# Design review: a minibinder for the Emalynvirus head-to-tail stopper

The target was the head-to-tail stopper of an unclassified Emalynvirus.

Target sequence: MSEQTRVQVQFQAWVNGEWQKVGRRTWLERSMIPPVGDQIIITRGVKRNDPTRPGQPKPIVQEDFQYVVKERIWSLMNASSYGVIIVVEEATQ

Starting binder: QEYEDGEYPNKNLTPSEKIMNKLMDAYEYEFLKYRTEAAYASPEEADILFIKFEKEAMKKMKKVLGLQ

Computed backbone of the complex, before any changes:
């Protein structure tokens, strides 16, 4: 497996009594997969109220949130395909 | 806090990466469901949930590949 091979990465967190996706799945080079203990920034779409437009669907605003990598779960689909689930927790403050 | 992260865009994917992405979508949904249910289950119940997860994930992945 070359270090230039892209790996499909998804982030997950335990939120409100369930496992949830955090952010979008992406492809990273294997060398770019964050190790356990790293702090990372994940851009999320956030639904926020717009007080100037009451009663309208909430707009989606892209915001950056900081997380700590807690666990890496590798999926070996076959010899040439890898996926990894990065378990994260929100960083405090 | 309410989130809407959207779906991964496909525009720069090879044909095999597009297939892998669909397989991962099917697997991901069933895995998250399993992990959540298993968090509240006894070891014996978790074993049953794992078998259910494998069966449902395989069924969905076979659909993606055009099998059965």
């Amino acid at each position: 497996m070359s270090e230039q091979t892209r790996v499909q990465v998804q982030f997950q967190a335990w939120v409100n009594g369930e496992w949830q996706k955090v952010g979008r799945r992406t492809w990273l080079e294997r060398s770019m997969i964050p190790p356990v203990g790293d702090q990372i920034i994940i851009t999320r779409g956030v639904k926020r109220n717009d007080p100037t437009r009451p009663g309208q669907p909430k707009p989606i605003v892209q915001e950056d949130f900081q997380y700590v990598v807690k666990e890496r779960i590798w999926s070996l689909m076959n010899a040439s395909s890898y996926g990894v689930i990065i378990v994260v927790e929100e960083a405090t403050q | 806090q309410e989130y809407e992260d959207g779906e991964y865009p496909n525009k720069n994917l090879t044909p095999s990466e597009k297939i892998m992405n669909k397989l991962m979508d099917a697997y991901e949904y069933e895995f998250l469901k399993y992990r959540t249910e298993a968090a509240y289950a006894s070891p014996e119940e978790a074993d049953i949930l794992f078998i259910k997860f494998e069966k449902e994930a395989m069924k969905k992945m076979k659909k993606v590949l055009g099998l059965q």

Every structure and binding outcome here was predicted by computation, and none was measured.

## 1. Binder positions 1 and 3

The first candidate put tyrosine in place of Gln1 and glutamate in place of Tyr3, in the binder's N-terminal loop. Both old residues touched target Val46, and Tyr3 also lay against target Arg44 and Phe65.

Predicted binding strength seemed lower than for the starting design, which remained the current lead. No reliable binding arrangement emerged. A charged glutamate probably suited the greasy patch at target Val46 and Phe65 poorly, though neither change was tested alone.

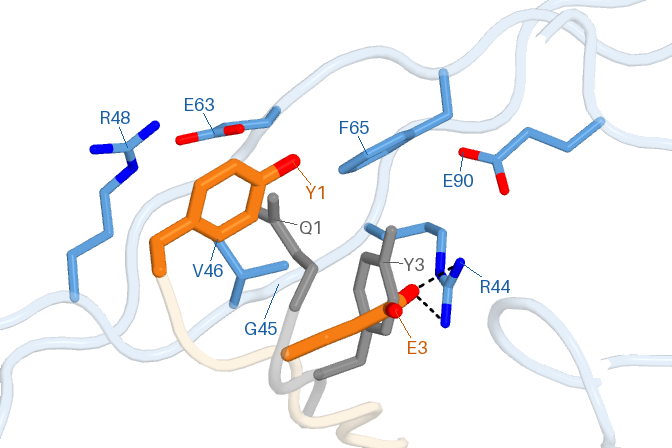
Glutamate in place of Tyr3 and tyrosine in place of Gln1 near target Arg44, Val46 and Phe65, with old side chains gray, new ones orange and target residues blue. Throughout, dashed lines are the polar contacts of just the one model drawn; the discussion ignores those that don't recur across predictions.

## 2. Binder positions 8 and 9

Further along the loop, aspartate went in place of both Tyr8 and Pro9. The tyrosine had rested on target Thr26 and Trp27, while the proline made no lasting contact.

The pair was predicted to stabilize the complex greatly and was carried forward. Binder Asp8 formed salt bridges with target Lys21 and Arg25, both aspartates hydrogen-bonded to that arginine's backbone, and binder Asp9 also bonded to target Thr26. Charge matching probably helped, as did replacing proline, which lacks a backbone NH to donate.

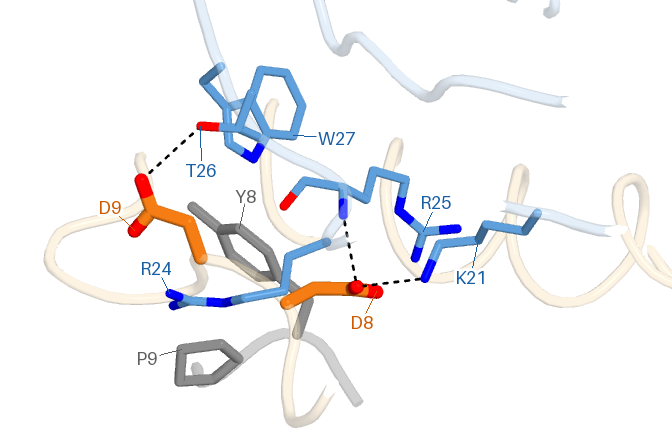
Aspartates in place of Tyr8 and Pro9, with target Lys21, Arg25 and Thr26.

## 3. Binder positions 5, 7, 8 and 28

This candidate had glutamate in place of Asp5, serine in place of Glu7, asparagine in place of Asp8 and, in the first helix, glutamine in place of Glu28. Asp5 had paired with target Arg44, and Asp8 and Glu28 with target Arg25. Glu7's backbone had bonded to target Arg24.

Following these changes, the binder was predicted to bind far more weakly, and they were dropped. Its placement became uncertain, plausibly because two partners of target Arg25 lost their charge.

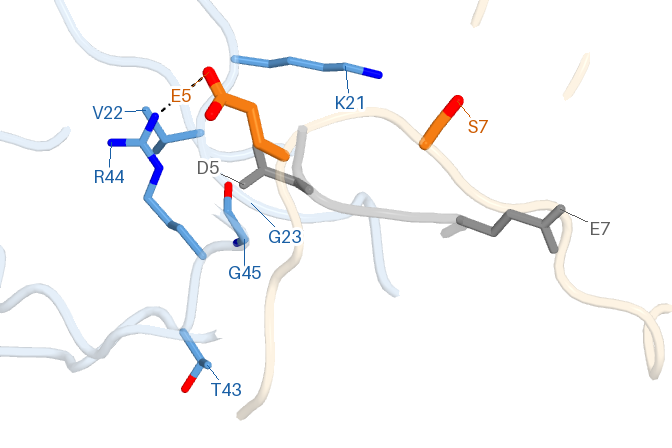
Glutamate in place of Asp5 and serine in place of Glu7, with target Gly23 and Arg44.

## 4. Binder positions 2, 4, 8 and 35

Glutamine went in place of Glu2 and Asp8, lysine in place of Glu4, and asparagine in place of helical Arg35. The acids had paired with target Lys21, Arg25, Lys47 and Lys58, and Arg35 had leaned on target Trp19.

These changes were expected to weaken the complex severely and were discarded. No dependable pose remained. A much less acidic loop probably suited this basic surface poorly.

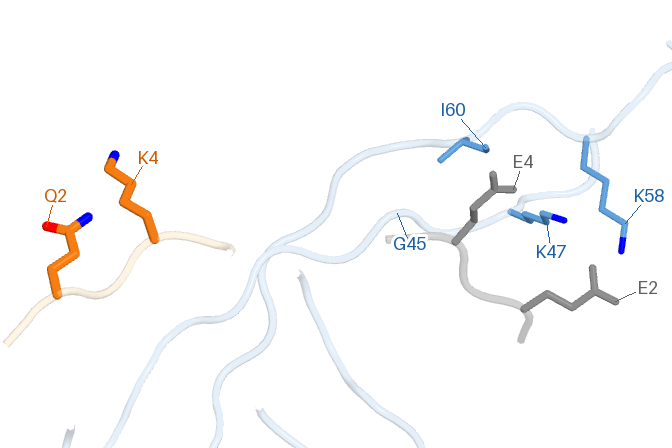
Glutamine in place of Glu2 and lysine in place of Glu4, overlaid on the earlier pose by target Lys47 and Lys58.

## 5. Binder positions 24, 27 and 35

The first helix received tyrosine in place of Met24, asparagine in place of Tyr27 and isoleucine in place of Arg35. Met24 had nestled among target Gln8, Arg25, Met77 and Ile85. Tyr27 had touched target Met77, and Arg35 target Trp19.

With these changes, modelled binding would probably be badly compromised, so the current lead stayed. New contacts could not be assigned, but a rigid ring may not have fitted where flexible methionine did.

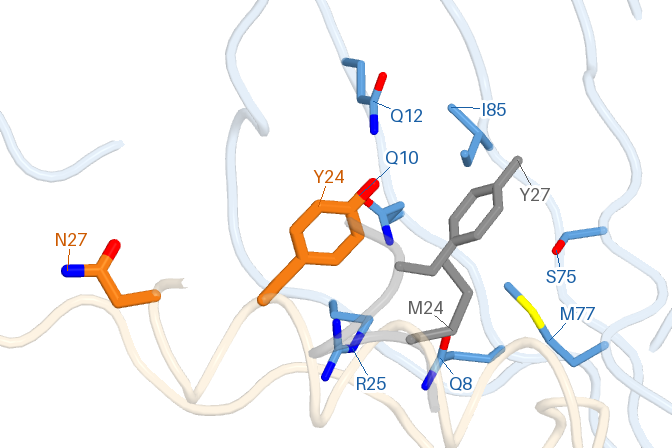
Tyrosine in place of Met24 and asparagine in place of Tyr27, overlaid on the earlier pose by target Gln8, Met77 and Ile85.

## 6. Binder positions 27, 28 and 32

The same helix took leucine in place of Tyr27, tyrosine in place of Glu28 and phenylalanine in place of Leu32. On the target, the old residues had respectively contacted Met77; Gln10, Lys21 and Arg25; and Gln12, Trp19 and Gln20.

There was reason to expect much weaker binding, and nothing was kept. The candidate found no settled position, perhaps because it lost a salt bridge while crowding the helix face with rings.

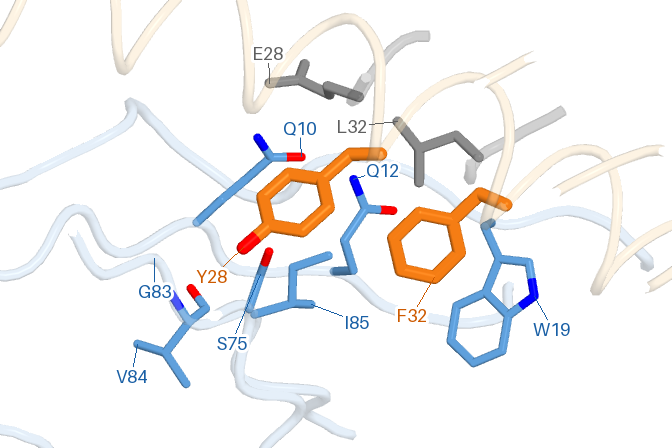
Tyrosine in place of Glu28 and phenylalanine in place of Leu32, with target Gln10, Gln12 and Trp19.

## 7. Binder positions 20 and 28

Glutamine went in place of Met20, which had touched target Trp27, Met77 and Ser81. Phenylalanine went in place of Glu28, the helical partner of target Gln10 and Arg25.

Computed binding strength seemed far lower than for the current lead, which was retained. Binder Gln20 only grazed target Gln8, and Phe28 lay against target Gln10 and Ile85. Binder Asn21 and Met24 gained packing, but Asp9 lost its hydrogen bonds to target Arg25 and Thr26. The new packing apparently could not replace the lost polar bonds and methionine contacts.

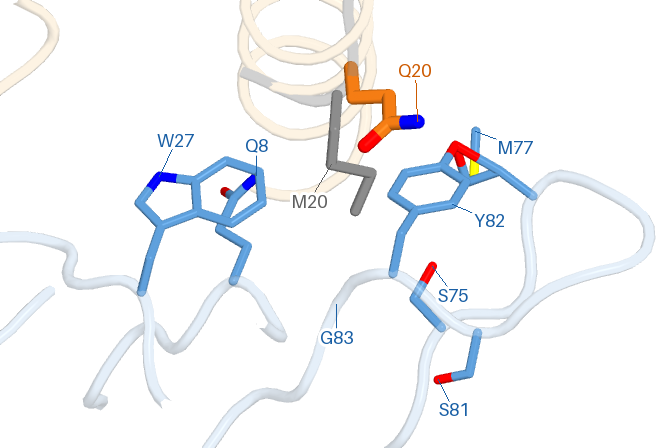
Glutamine in place of Met20, with target Gln8, Trp27 and Met77.

## 8. Binder positions 2, 4, 17 and 31

The changes were glutamine in place of Glu2, leucine in place of Glu4, arginine in place of Glu17 and histidine in place of Phe31. The glutamates had paired with target Lys58, Lys47 and Arg6 respectively, and Phe31 had touched target Gln12 and Ile85.

The predicted outcome was a greatly destabilized complex, and the set was dropped. The bound geometry was unresolved, but repulsion between the helix's new arginine and target Arg6 was a plausible contributor.

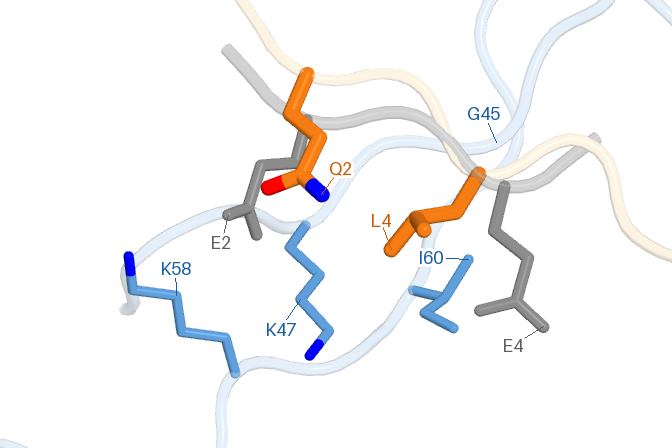
Leucine in place of Glu4 and glutamine in place of Glu2, with target Lys47, Lys58 and Ile60.

## 9. Binder positions 4, 7, 23 and 25

The loop took arginine in place of Glu4 and glutamine in place of Glu7, and the helix threonine in place of Leu23 and asparagine in place of Asp25. Their respective target partners had been Lys47, Arg24, Met77 and Arg25.

After these changes, the binder was modelled as binding far more weakly, so the current lead stood. It could not be placed reliably. Arginine facing target Lys47 may have been unfavorable, though no change was isolated.

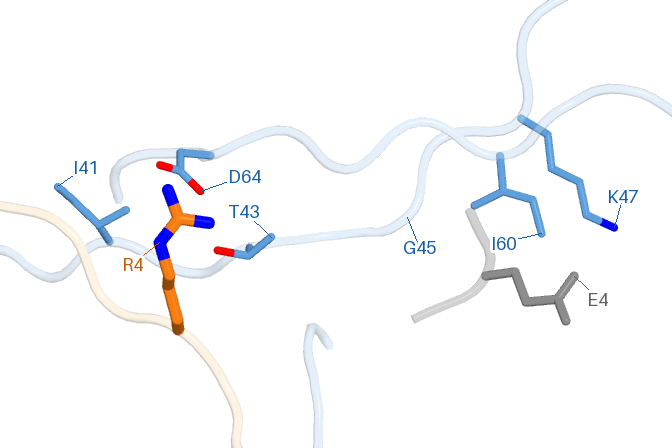
Arginine in place of Glu4, overlaid on the earlier pose by target Lys47 and Ile60.

## 10. Binder positions 1, 12 and 32

Asparagine went in place of Gln1, glutamine in place of Asn12 and aspartate in place of Leu32. Gln1 had contacted target Asn16 and Val46, Asn12 had brushed target Arg6, and Leu32 had rested on target Gln12, Trp19 and Gln20.

The set was expected to weaken the complex sharply and was rejected. No clear pose emerged. Burying a carboxylate against target Trp19 was probably costly.

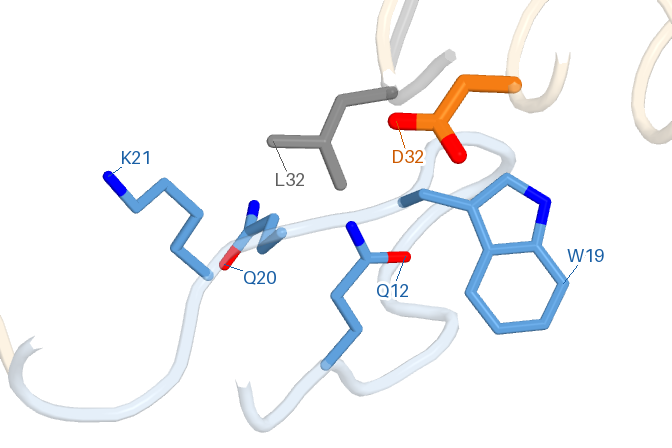
Aspartate in place of Leu32, with target Gln12, Trp19 and Gln20.

## 11. Binder positions 1, 7, 17 and 40

This candidate had threonine in place of Gln1, serine in place of Glu7, aspartate in place of Glu17 and arginine in place of Tyr40. Their respective target contacts had included Val46, Arg24, Arg6 and Trp14.

If these changes were made, predicted binding would be heavily compromised, so none was adopted. With no trustworthy pose, a shorter reach toward target Arg6 and lost aromatic packing on target Trp14 were only possible explanations.

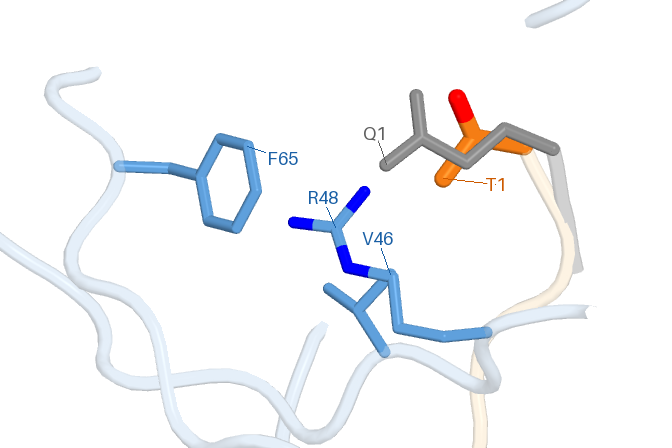
Threonine in place of Gln1, with target Val46, Arg48 and Phe65.

## 12. Binder positions 6, 32 and 35

Glutamine went in place of Gly6, tyrosine in place of Leu32 and phenylalanine in place of Arg35. The loop glycine had skimmed target Arg24, and both helix residues had lain against target Trp19.

There was reason to expect far weaker binding, and the candidate was set aside. Its contacts were undefined, but two rings may have been too bulky beside that tryptophan.

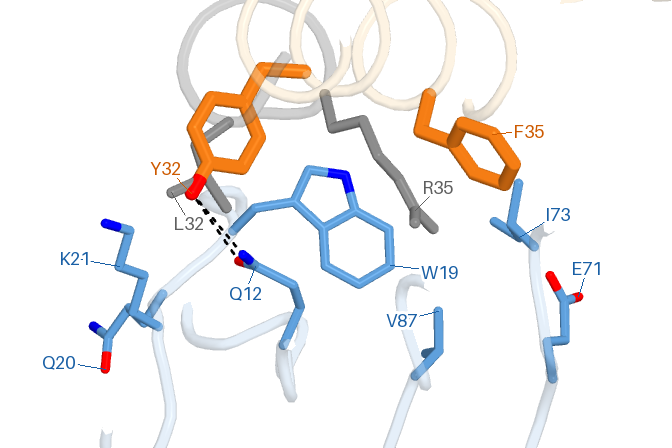
Tyrosine in place of Leu32 and phenylalanine in place of Arg35, with target Gln12 and Trp19.

## 13. Binder positions 3, 4, 7 and 27

The changes were phenylalanine in place of Tyr3, tyrosine in place of Glu4, proline in place of Glu7 and valine in place of Tyr27. On the target, the old residues had respectively contacted Val15, Arg44, Val46 and Phe65; Gly45, Lys47 and Ile60; Arg24; and Met77.

Predicted binding strength seemed higher, and this candidate became the current lead. Binder Phe3 kept all but target Val15. Tyr4 gave up the salt bridge to target Lys47 but still lay against it and added target Val46. Backbone hydrogen bonds at positions 4 and 7 survived, while Val27 had no regular contact.

Elsewhere, binder Asn12, Glu28 and Arg35 gained polar bonds to target Arg6, Lys21 and Gln12 respectively, and the first two residues lost contacts. Broader loop packing and proline's stiffness may have helped, but credit could not be divided.

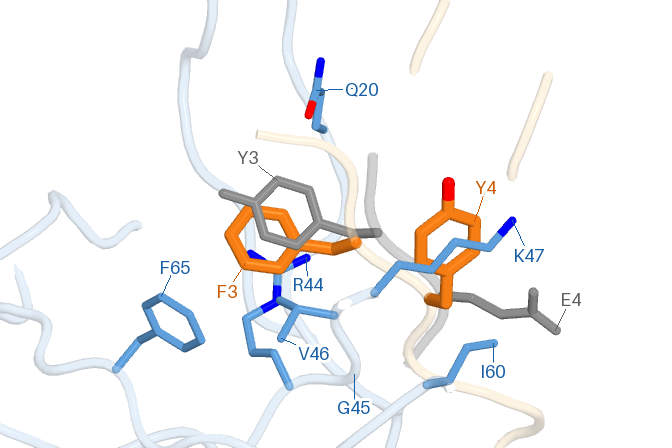
Phenylalanine in place of Tyr3 and tyrosine in place of Glu4, with target Val46, Lys47, Ile60 and Phe65.

## 14. Binder positions 17, 20 and 35

The first helix received tryptophan in place of Glu17, leucine in place of Met20 and isoleucine in place of Arg35. Glu17 had paired with target Arg6, Met20 had touched target Trp27 and Met77, and Arg35 had engaged target Gln12 and Trp19.

The computed outcome was strong destabilization, and the changes were dropped. No convincing complex formed, possibly because polar anchors toward both ends of the helix were removed.

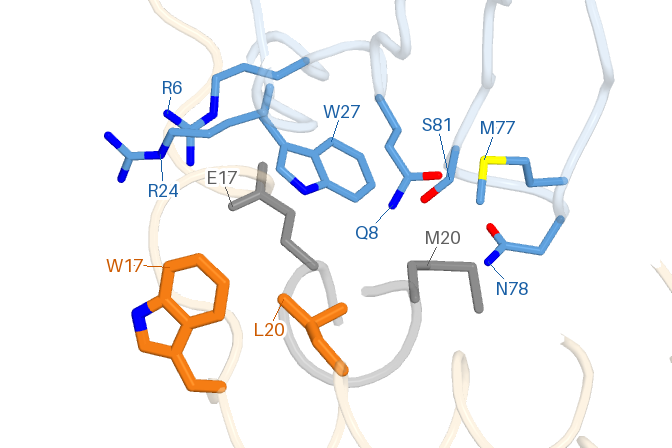
Tryptophan in place of Glu17 and leucine in place of Met20, overlaid on the earlier pose by target Arg6, Trp27 and Met77.

## 15. Binder positions 25, 31 and 57

Asparagine went in place of Asp25, and valine in place of Phe31 and Ala57. Asp25 had paired with target Arg25 and Phe31 had touched target Ile85. Ala57, in the second helix, had no consistent target contact.

Following these changes, the binder was predicted to bind more strongly, and all three were kept. Asn25 hydrogen-bonded to target Arg25, Val31 only brushed target Gln12 and Ile85, and Val57 stayed off the interface. Binder Met20 gained target Gln8 and Tyr82, and Leu32 gained target Gln20. The changed residues' own contacts did not explain the gain, though the helix may have seated better.

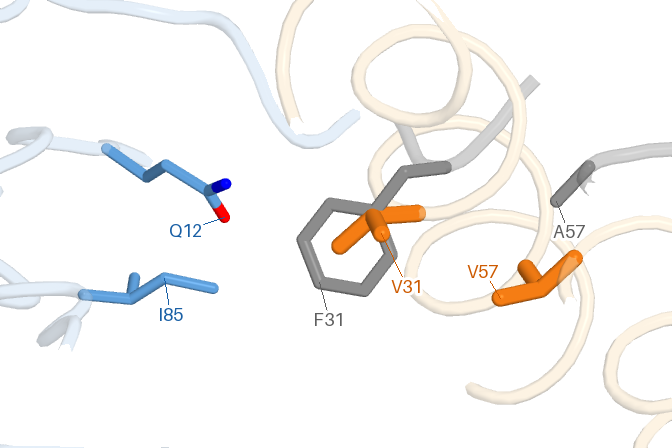
Valines in place of Phe31 and Ala57, with target Gln12 and Ile85.

## 16. Binder positions 8, 32, 35 and 39

This candidate had glutamate in place of Asp8, valine in place of Leu32, leucine in place of Arg35 and tyrosine in place of Ala39. Asp8 had bridged target Lys21 and Arg25, Leu32 and Arg35 had shared target Gln12 and Trp19, and Ala39 had touched target Trp14.

The set was expected to weaken the complex greatly and was discarded. Placement was uncertain, but altered side-chain lengths may have spoiled several close fits.

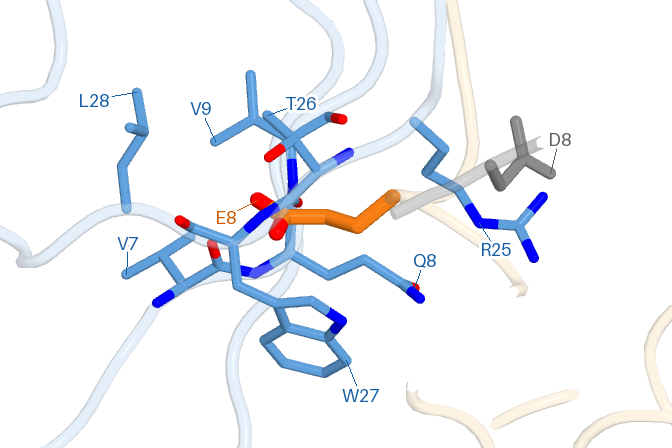
Glutamate in place of Asp8, overlaid on the earlier pose by target Arg25 and Thr26.

## 17. Binder positions 2, 17 and 35

Isoleucine went in place of Glu2, lysine in place of Glu17 and leucine in place of Arg35. Glu2 had grazed target Gly45 and Val46, Glu17 had engaged target Arg6 and Trp27, and Arg35 target Gln12 and Trp19.

With these changes, computed binding would probably be severely compromised, so the current lead stayed. No firm pose remained. Lysine likely repelled target Arg6, and leucine's side chain could not hydrogen-bond to target Gln12.

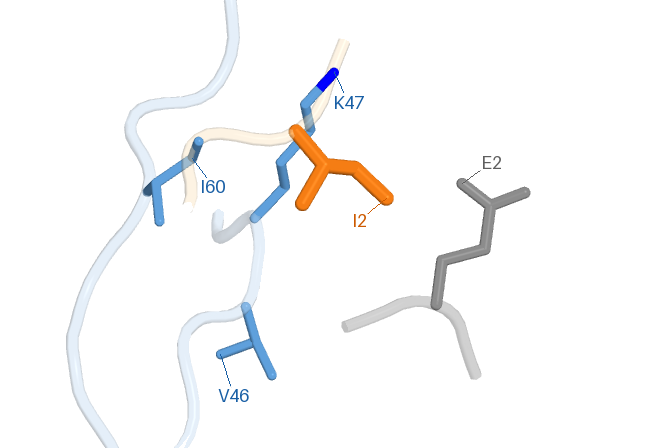
Isoleucine in place of Glu2, overlaid on the earlier pose by target Val46 and Lys47.

## The final design and what the target favored

Candidate 15, which also carried the changes of candidates 2 and 13, was best overall. Its interface was confidently modelled, and its predicted binding was far stronger than the starting design's.

Final binder: QEFYDGPDDNKNLTPSEKIMNKLMNAVEYEVLKYRTEAAYASPEEADILFIKFEKEVMKKMKKVLGLQ

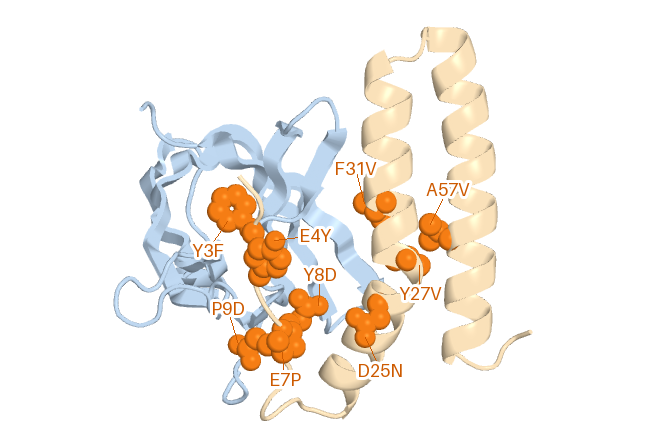
The whole final complex, with the target pale blue, the binder pale orange and side chains differing from the start as orange spheres.

In the binder's loop, the predictions favored aromatic rings at positions 3 and 4 against target Val46, Phe65, Lys47 and Ile60. They also favored aspartates at 5, 8 and 9, facing target Arg44, Lys21, Arg25 and Thr26, with backbone hydrogen bonds to target Gly45 and Arg25.

Along the first helix, they favored glutamate at 17 for target Arg6 and at 28 for target Gln10, Lys21 and Arg25, with flexible methionines at 20 and 24. Binder Leu32 and Arg35 covered target Trp19, and binder Ala39 and Tyr40 met target Trp14. Positions 27 and 31 did not need rings, nor 4 and 25 a charge.

The predictions disfavored positive charge at binder positions 4 and 17, acids at 3 and 32, rings at 24, 28 and 32, and replacing Asp8 or Arg35. Every candidate combined changes, so each single-position preference remained an inference.